Mutating a nanobody against HypA

The target is hydrogenase maturation factor HypA from an Omnitrophica bacterium.

Target sequence: MHEIGLVDDIISKIRSELISLNGSGVKAVNICIGELEHVTPEHFEFHFRERAKGTKAEKSELKFKKVKARFRCKNCNHEFSISEGSIGCPDCGSKTSDIISGSGVYVESIEIY

Starting nanobody: EVQLVESGGGLVKPGGSLRLSCAASGRVSFRNFAAWFRQAPGKEREFVSAIRWDGSTKYADSVKGRFTISRDNAKNSLYLQMNSLRAEDTAVYYCAASKKIYFGFGYGGDFYWGQGTLVTVSS

This is the structural model for those sequences.
């Protein structure tokens, strides 16, 4: 499952940061989900709870934020959304663009006790 | 009450230097996450630099190599050393702090903000 791999990566990053913090536990985990990702908060949280057992993040509150997808045209540098660019750059019609945001699932921050 | 206070702004010639300071009081500290932002007239506030709890730093590309962020946890103070200043560095500079442990460098998080200090780079 794609969600399990993402969950394991996030838990690993949390544990790595906590080693240096000498923290007693994680109160909250603030997670960003990119609009381009096919991951729901509910499915992510289900797998997170299973795989966080026995870690300092086991009882943490998960907070989710959706990050809108934004693109930049490689031809004219115009920035646009998914809806604005359904058939190419809305300014010049080019079909080549860079993804500026909206990709990935990652931890933005944590709150500790 | 005001919890973050910037100082050190002023008028400076191109190529000159300034050191900005930010003092925190009350329950606010720079220990977990601290940053500098700036806002030029008619523009959105933009990221300048940040320092994380572990001492790691990030700089906007436009200031990298010229600006240095630092902090003194004992004095509860944040600094920005600005060298080789250019006209495009003219802005109001704001310090920011957060209690969150950011894994990257947050740009629009839930921060405590200072009131700003004006930096003008002009002949």
């Amino acid at each position: 499952m794609h969600e399990i791999g993402l969950v394991d990566d996030i838990i690993s990053k949390i544990r790595s940061e906590l080693i240096s913090l000498n923290g007693s536990g994680v109160k909250a985990v603030n997670i960003c989900i990119g609009e381009l990702e096919h991951v729901t908060p509910e499915h992510f949280e289900f797998h997170f709870r299973e795989r966080a057992k026995g870690t300092k993040a086991e009882k943490s509150e998960l907070k989710f934020k959706k990050v809108k997808a934004r693109f930049r045209c490689k031809n004219c540098n115009h920035e646009f959304s998914i809806s604005e660019g359904s058939i190419g750059c809305p300014d010049c019609g080019s079909k080549t663009s860079d993804i500026i945001s909206g990709s990935g699932v990652y931890v933005e921050s944590i709150e500790i006790y | 009450e005001v919890q973050l206070v910037e100082s050190g702004g002023g008028l400076v010639k191109p190529g000159g230097s300034l050191r900005l300071s930010c003092a925190a009081s009350g329950r606010v500290s720079f220990r977990n996450f601290a940053a500098w932002f700036r806002q030029a007239p008619g523009k959105e506030r933009e990221f300048v630099s940040a320092i994380r709890w572990d001492g790691s730093t990030k700089y906007a590309d436009s200031v990298k190599g010229r600006f240095t962020i630092s902090r003194d946890n004992a004095k509860n103070s944040l600094y920005l050393q600005m060298n080789s200043l250019r006209a495009e560095d003219t802005a109001v500079y704001y310090c920011a702090a957060s209690k969150k442990i950011y894994f990257g460098f947050g740009y629009g998080g839930d921060f405590y903000w200072g009131q700003g200090t004006l930096v003008t780079v002009s002949s």

Every structure and binding outcome here is computed rather than measured.

Problem. Is the nanobody's I101V/F103L variant predicted to bind less well than the starting design, our incumbent?

Solution. Yes, far less well, so the incumbent stays. Binder Ile101 originally touches target Leu21 and Ile110, while binder Phe103 lies between a target helix and strand. Both form backbone hydrogen bonds with that strand. The variant cannot be placed reliably, leaving its contacts unknown.

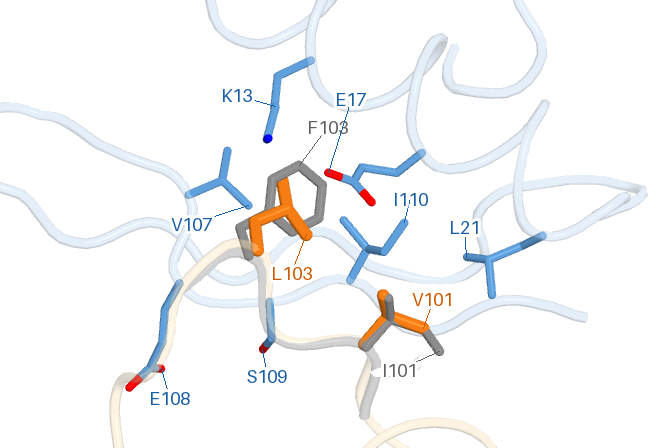
I101V and F103L, with old side chains gray, new ones orange, and target residues, including Leu21 and Ile110, blue. In every panel, a dashed line is a polar contact in that particular model; a bond that most other predictions lack is treated as absent in the text.

Problem. Does K100H render the binder less effective at binding, as modelled?

Solution. Yes, much less effective. Binder Lys100 rests against target Ser109 and Glu111, and with histidine no dependable pose emerges. A short, polar ring may suit this surface poorly.

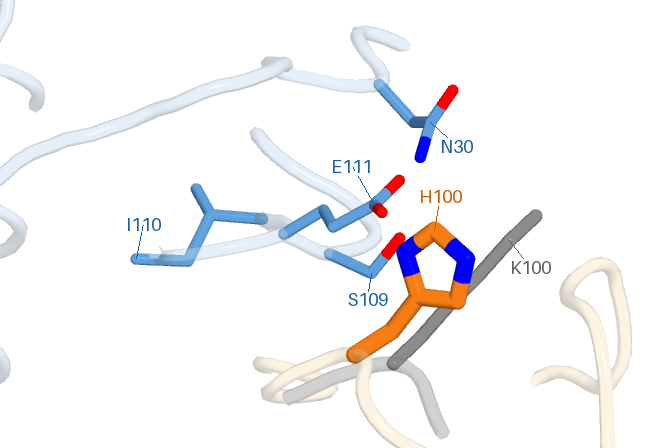
K100H beside target Ser109 and Glu111.

Problem. True or false: K100L/I101F/F103I would boost predicted affinity.

Solution. False; predicted affinity drops sharply. The mutations replace three side chains along the target strand from Val107 to Glu111. Hydrophobicity alone seems insufficient, though the uncertain pose cannot tell us which replacement fits badly.

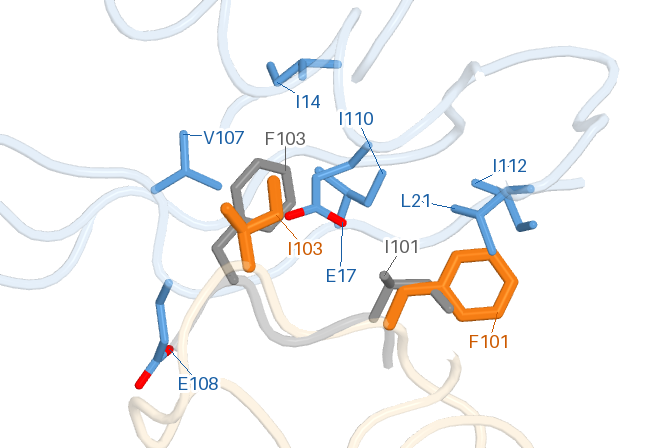
I101F and F103I, laid onto the incumbent's pose, near target Ile14, Leu21 and Ile110.

Problem. Is the W53M/Y102F variant expected to bind less well than the incumbent?

Solution. Yes, far less well, with no trustworthy pose. Binder Trp53 covers target Glu17, Ser20 and Leu21 and hydrogen-bonds to the glutamate, which methionine's side chain cannot do. Binder Tyr102, against target Glu108 and Ser109, also loses its hydroxyl, so either mutation could matter.

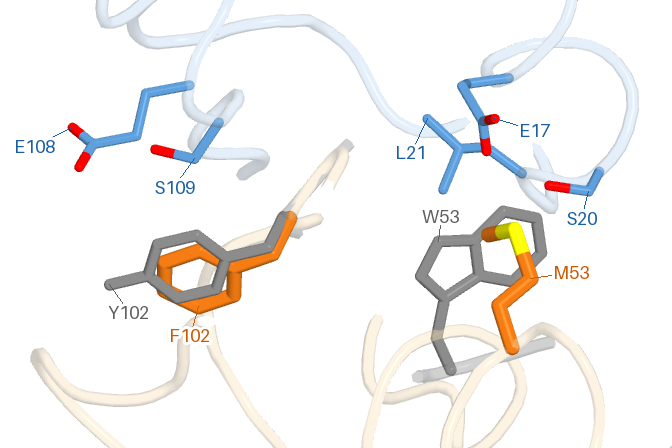
W53M and Y102F near target Glu17, Leu21 and Glu108.

Problem. Does F33Y/I101V/F111Y make the modelled binder less effective?

Solution. Yes, less effective. Binder positions 33 and 111 have no persistent target contact before or after, and Val101 keeps isoleucine's partners, target Leu21 and Ile110. The contacts do not explain the decline.

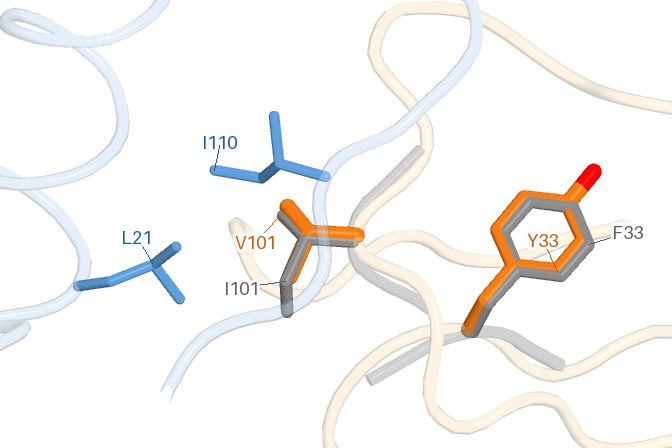
I101V and F33Y, with target Leu21 and Ile110.

Problem. True or false: R52K/Y102L/F103M would raise computed affinity.

Solution. False; computed affinity falls steeply, and the pose is unresolved. Binder Arg52 forms a salt bridge with target Glu17. Lysine keeps the charge but alters its reach, while the other mutations remove two aromatic rings that lie along the target strand. Their effects cannot be separated.

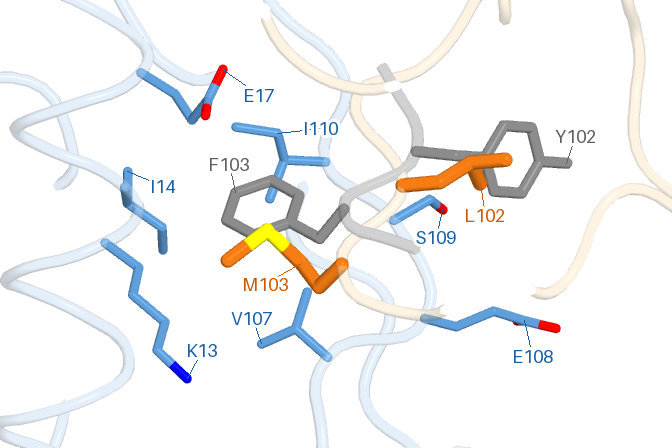
Y102L and F103M near target Glu17, Glu108 and Ser109.

Problem. Is F103L alone predicted to bind less well than the incumbent?

Solution. Yes, less well. Binder Phe103 touches Lys13, Ile14 and Glu17 on the target helix and Val107, Ser109 and Ile110 on the strand. The smaller leucine may anchor the present loop less securely, but there is no reliable pose to check.

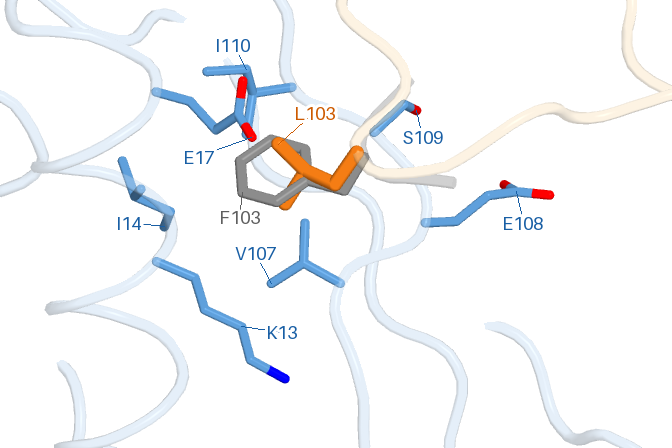
F103L among target Lys13, Ile14, Val107 and Ile110.

Problem. Is K100G/F103L/Y107P expected to render the binder less effective?

Solution. Yes, much less effective, and its placement is uncertain. Glycine removes the side chain lying against target Ser109 and Glu111. Binder Tyr107 has no lasting target contact, but proline there could reshape the binding loop.

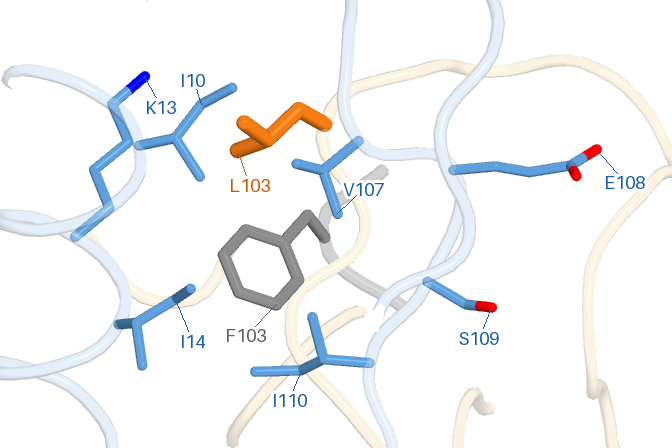
F103L in this variant, near target Ile10, Ile14 and Val107.

Problem. True or false: K100F would boost predicted affinity.

Solution. False; predicted affinity stays about level, and the mutation is not kept. Phenylalanine still meets target Ser109 and Glu111, while binder Lys99 gains a salt bridge to that glutamate, perhaps compensating for the removed charge. Binder Ile101 shifts its packing from target Ile110 to Ile112.

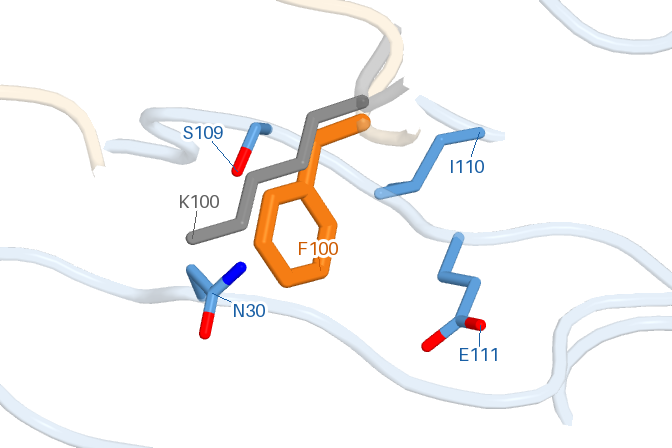
K100F beside target Ser109 and Glu111.

Problem. Does the I101V/F103L/Y107F variant bind less well than the incumbent in the predictions?

Solution. Yes, less well. Two side chains that touch target Ile110 shrink, and binder Tyr107, without a regular target partner, loses its hydroxyl. No convincing pose is available to show the cause.

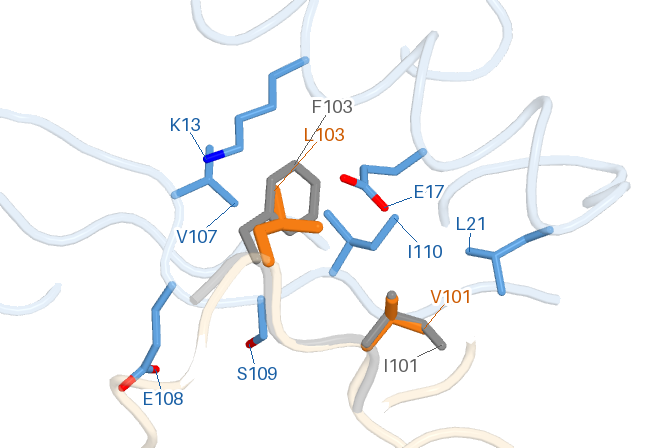
I101V and F103L near target Glu17, Leu21 and Ile110.

Problem. Does R52S/F103M/G104Y leave the modelled binder less effective?

Solution. Yes, far less effective, with no settled pose. Serine cannot keep the salt bridge to target Glu17, and methionine replaces the ring between helix and strand. Binder Gly104 only grazes target Glu108, and a tyrosine there might strain the loop. Any of these could contribute.

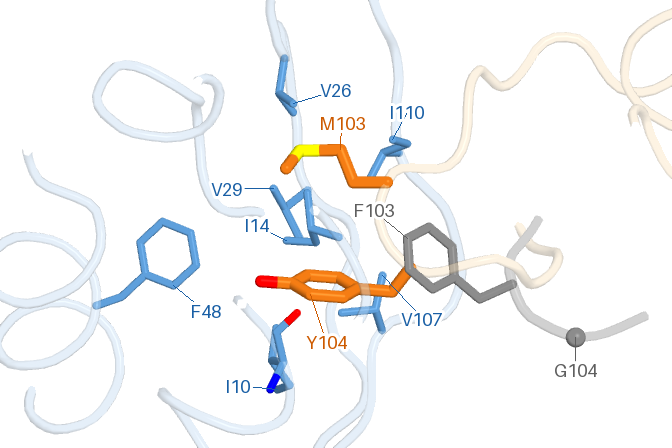
F103M and G104Y, laid onto the incumbent's pose, near target Ile14, Phe48 and Val107.

Problem. True or false: G106R/Y107F would increase computed affinity.

Solution. True, computed affinity goes up, and both mutations enter the incumbent. Neither position previously held a steady contact. Now binder Arg106 lies against target Tyr106, binder Phe107 brushes target Glu108, and the backbone of binder Gly108 hydrogen-bonds to that glutamate. Arginine often pairs well with aromatic rings, and the wider interface plausibly helps, though neither mutation is tested alone.

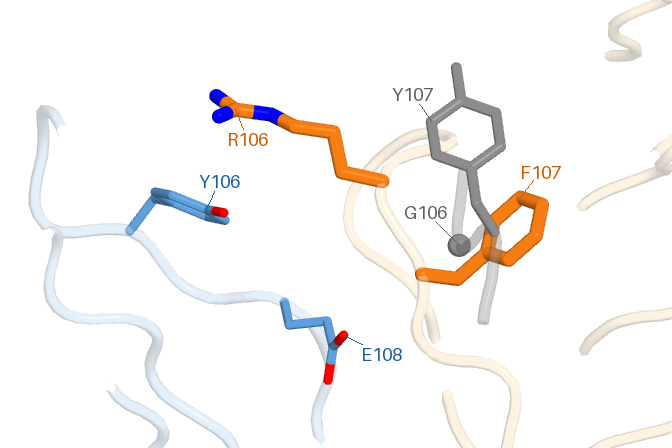
G106R and Y107F beside target Tyr106 and Glu108.

Problem. Is the I101V/F103L/G108T variant predicted to bind less well than this new incumbent?

Solution. No, it is predicted to bind better, and all three mutations are kept. Binder Thr108 retains the backbone bond to target Glu108 and adds hydrogen bonds to target Lys65 and Glu108, as suits a hydroxyl that both accepts and donates. Binder Val101 and Leu103 keep their predecessors' contacts and add target Ile112 and Ser109, respectively. This same pair fared badly earlier, suggesting that its effect depends on the rest of the loop.

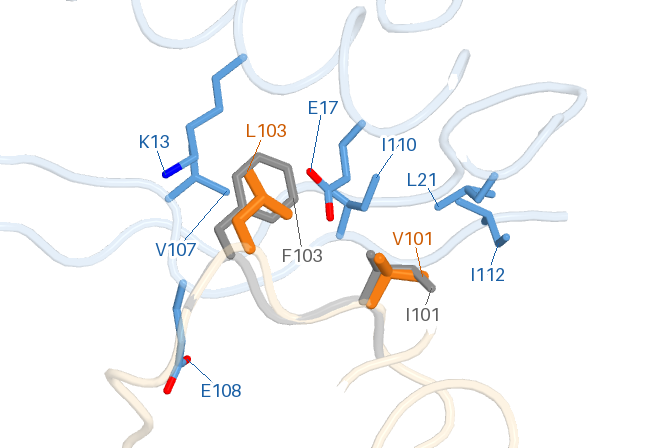
I101V and F103L near target Leu21, Ile110 and Ile112.

Problem. Is W53M/V101D/T108F expected to make the binder less effective?

Solution. Yes, much less effective, and no credible pose remains. Aspartate brings a charge to the hydrophobic patch of target Leu21, Ile110 and Ile112. The other mutations remove side chains that hydrogen-bond to target Glu17, Lys65 and Glu108. Each is a plausible cost.

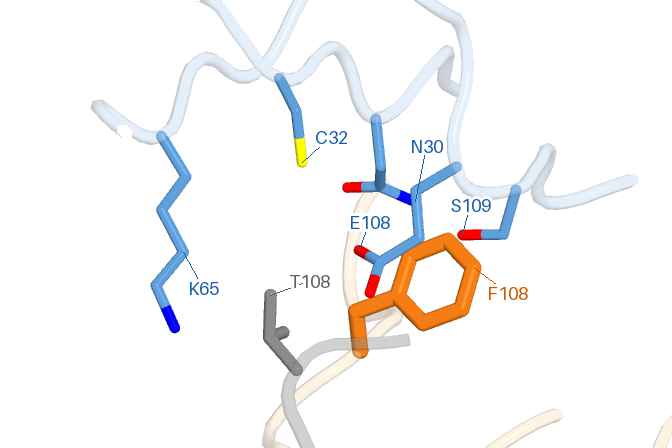
T108F, laid onto the incumbent's pose, near target Lys65 and Glu108.

Problem. True or false: W53S/Y102T would boost modelled affinity.

Solution. False; modelled affinity goes far down. Small polar side chains replace the rings covering the target helix around Ser20 and the strand at Glu108 and Ser109. Lost packing is a likely cause, although the variant's pose is undetermined.

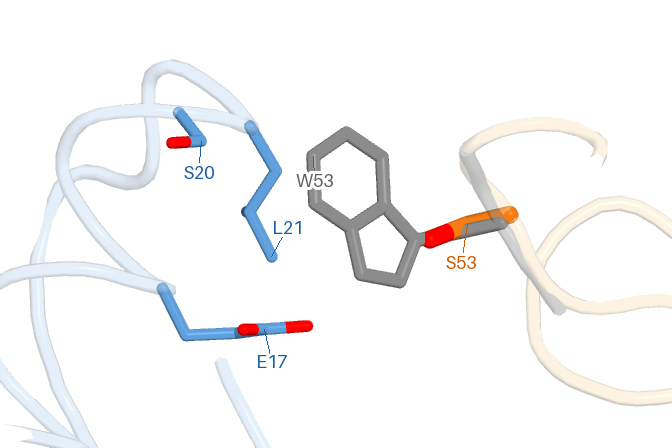
W53S, laid onto the incumbent's pose, near target Glu17, Ser20 and Leu21.

Problem. Is the K99N variant computed to bind less well than the incumbent?

Solution. No, predicted binding improves, and the mutation is carried forward. Neither lysine nor asparagine at binder position 99 consistently touches the target here, so the contacts offer no explanation.

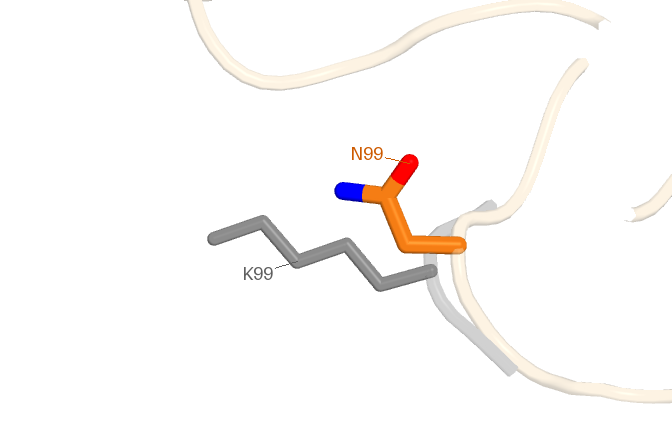
K99N, with no target residue close enough to draw.

Problem. Does W53R/F107N/T108W render the binder less effective in the predictions?

Solution. Yes, far less effective. Binder Arg53 touches only target Leu21, giving up Ser20 and the hydrogen bond to Glu17. Binder Trp108 loses threonine's hold on target Lys65 and Glu108, and binder Leu103 loses target Ile110. Binder Asn107 gains contacts with target Cys32 and Tyr106 and a hydrogen bond to Glu108, apparently too little to compensate.

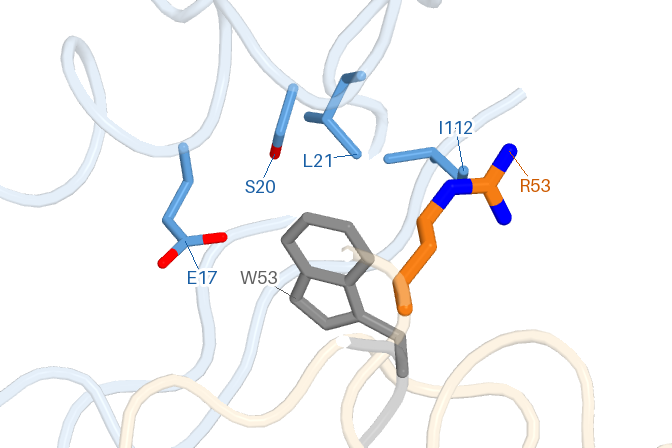
W53R near target Glu17, Ser20 and Leu21.

Problem. True or false: V101T/T108N would raise predicted affinity.

Solution. False; predicted affinity falls greatly, and the binder cannot be positioned with confidence. Threonine resembles valine in shape but brings a hydroxyl to target Leu21, Ile110 and Ile112. Asparagine may miss the geometry needed to bridge target Lys65 and Glu108. Either could be responsible.

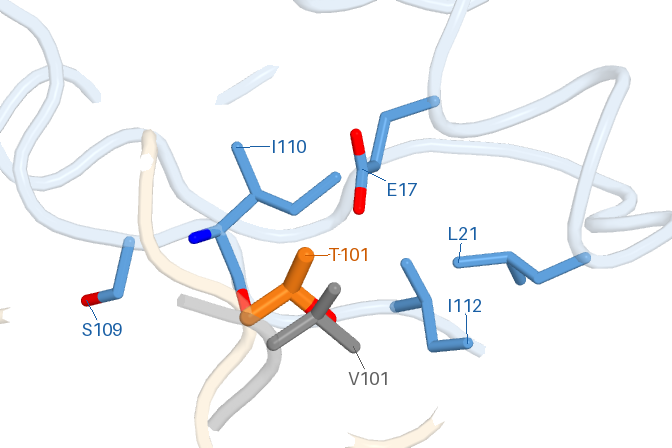
V101T, laid onto the incumbent's pose, near target Leu21, Ile110 and Ile112.

Problem. Is the R106Y variant expected to bind less well than the incumbent?

Solution. Yes, less well. In the incumbent, binder Arg106 rests on target Tyr106 and hydrogen-bonds to the backbone of target Ser103. Its replacement loses that bond and only skims target Tyr106 and Glu108, suggesting that arginine's reach and hydrogen-bond donors matter.

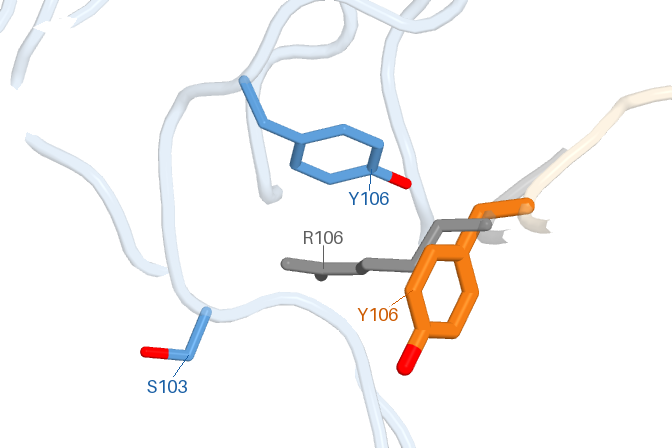
R106Y beside target Ser103 and Tyr106.

The best design overall carries K99N, I101V, F103L, G106R, Y107F and G108T. It is predicted to bind far better than the start, with a confidently modelled interface.

Final nanobody: EVQLVESGGGLVKPGGSLRLSCAASGRVSFRNFAAWFRQAPGKEREFVSAIRWDGSTKYADSVKGRFTISRDNAKNSLYLQMNSLRAEDTAVYYCAASNKVYLGFRFTGDFYWGQGTLVTVSS

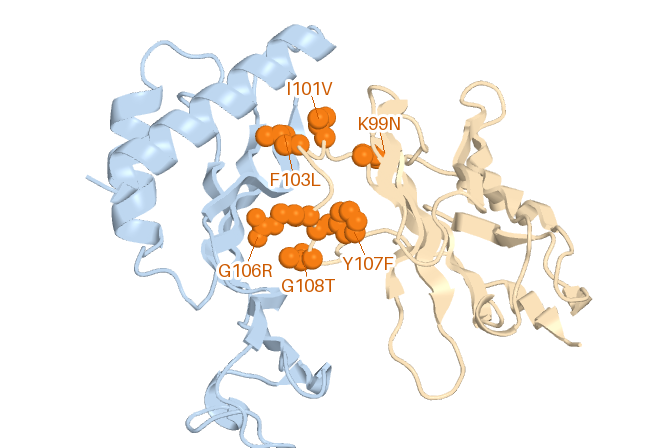
The final complex, with the target pale blue, the binder pale orange and the mutated side chains as orange spheres.

What, then, does HypA want from a binder? The predictions favor a CDR3 loop whose backbone at positions 101 and 103 pairs with target Ile110 and Glu108. Both positions suit hydrophobic side chains, with valine and leucine succeeding alongside binder Arg106, Phe107 and Thr108. That arginine reaches target Ser103 and Tyr106, the phenylalanine rests on target Glu108, and the threonine's hydroxyl links target Lys65 and Glu108.

The favored design also keeps binder Arg52 and Trp53, a positive charge and a hydrogen-bonding aromatic ring, against target Glu17, and binder Tyr102 along the strand. Binder position 100 accepts lysine or, in the starting design, phenylalanine, but not histidine. Asparagine is preferred to lysine at 99, for reasons unknown.

The predictions disfavor variants that replace binder Trp53, put polar or charged residues at 101, or put bulky rings at 108, though all of these come with other mutations. They also suggest that a mutation rejected in one loop can be worth trying again once its neighbors have changed.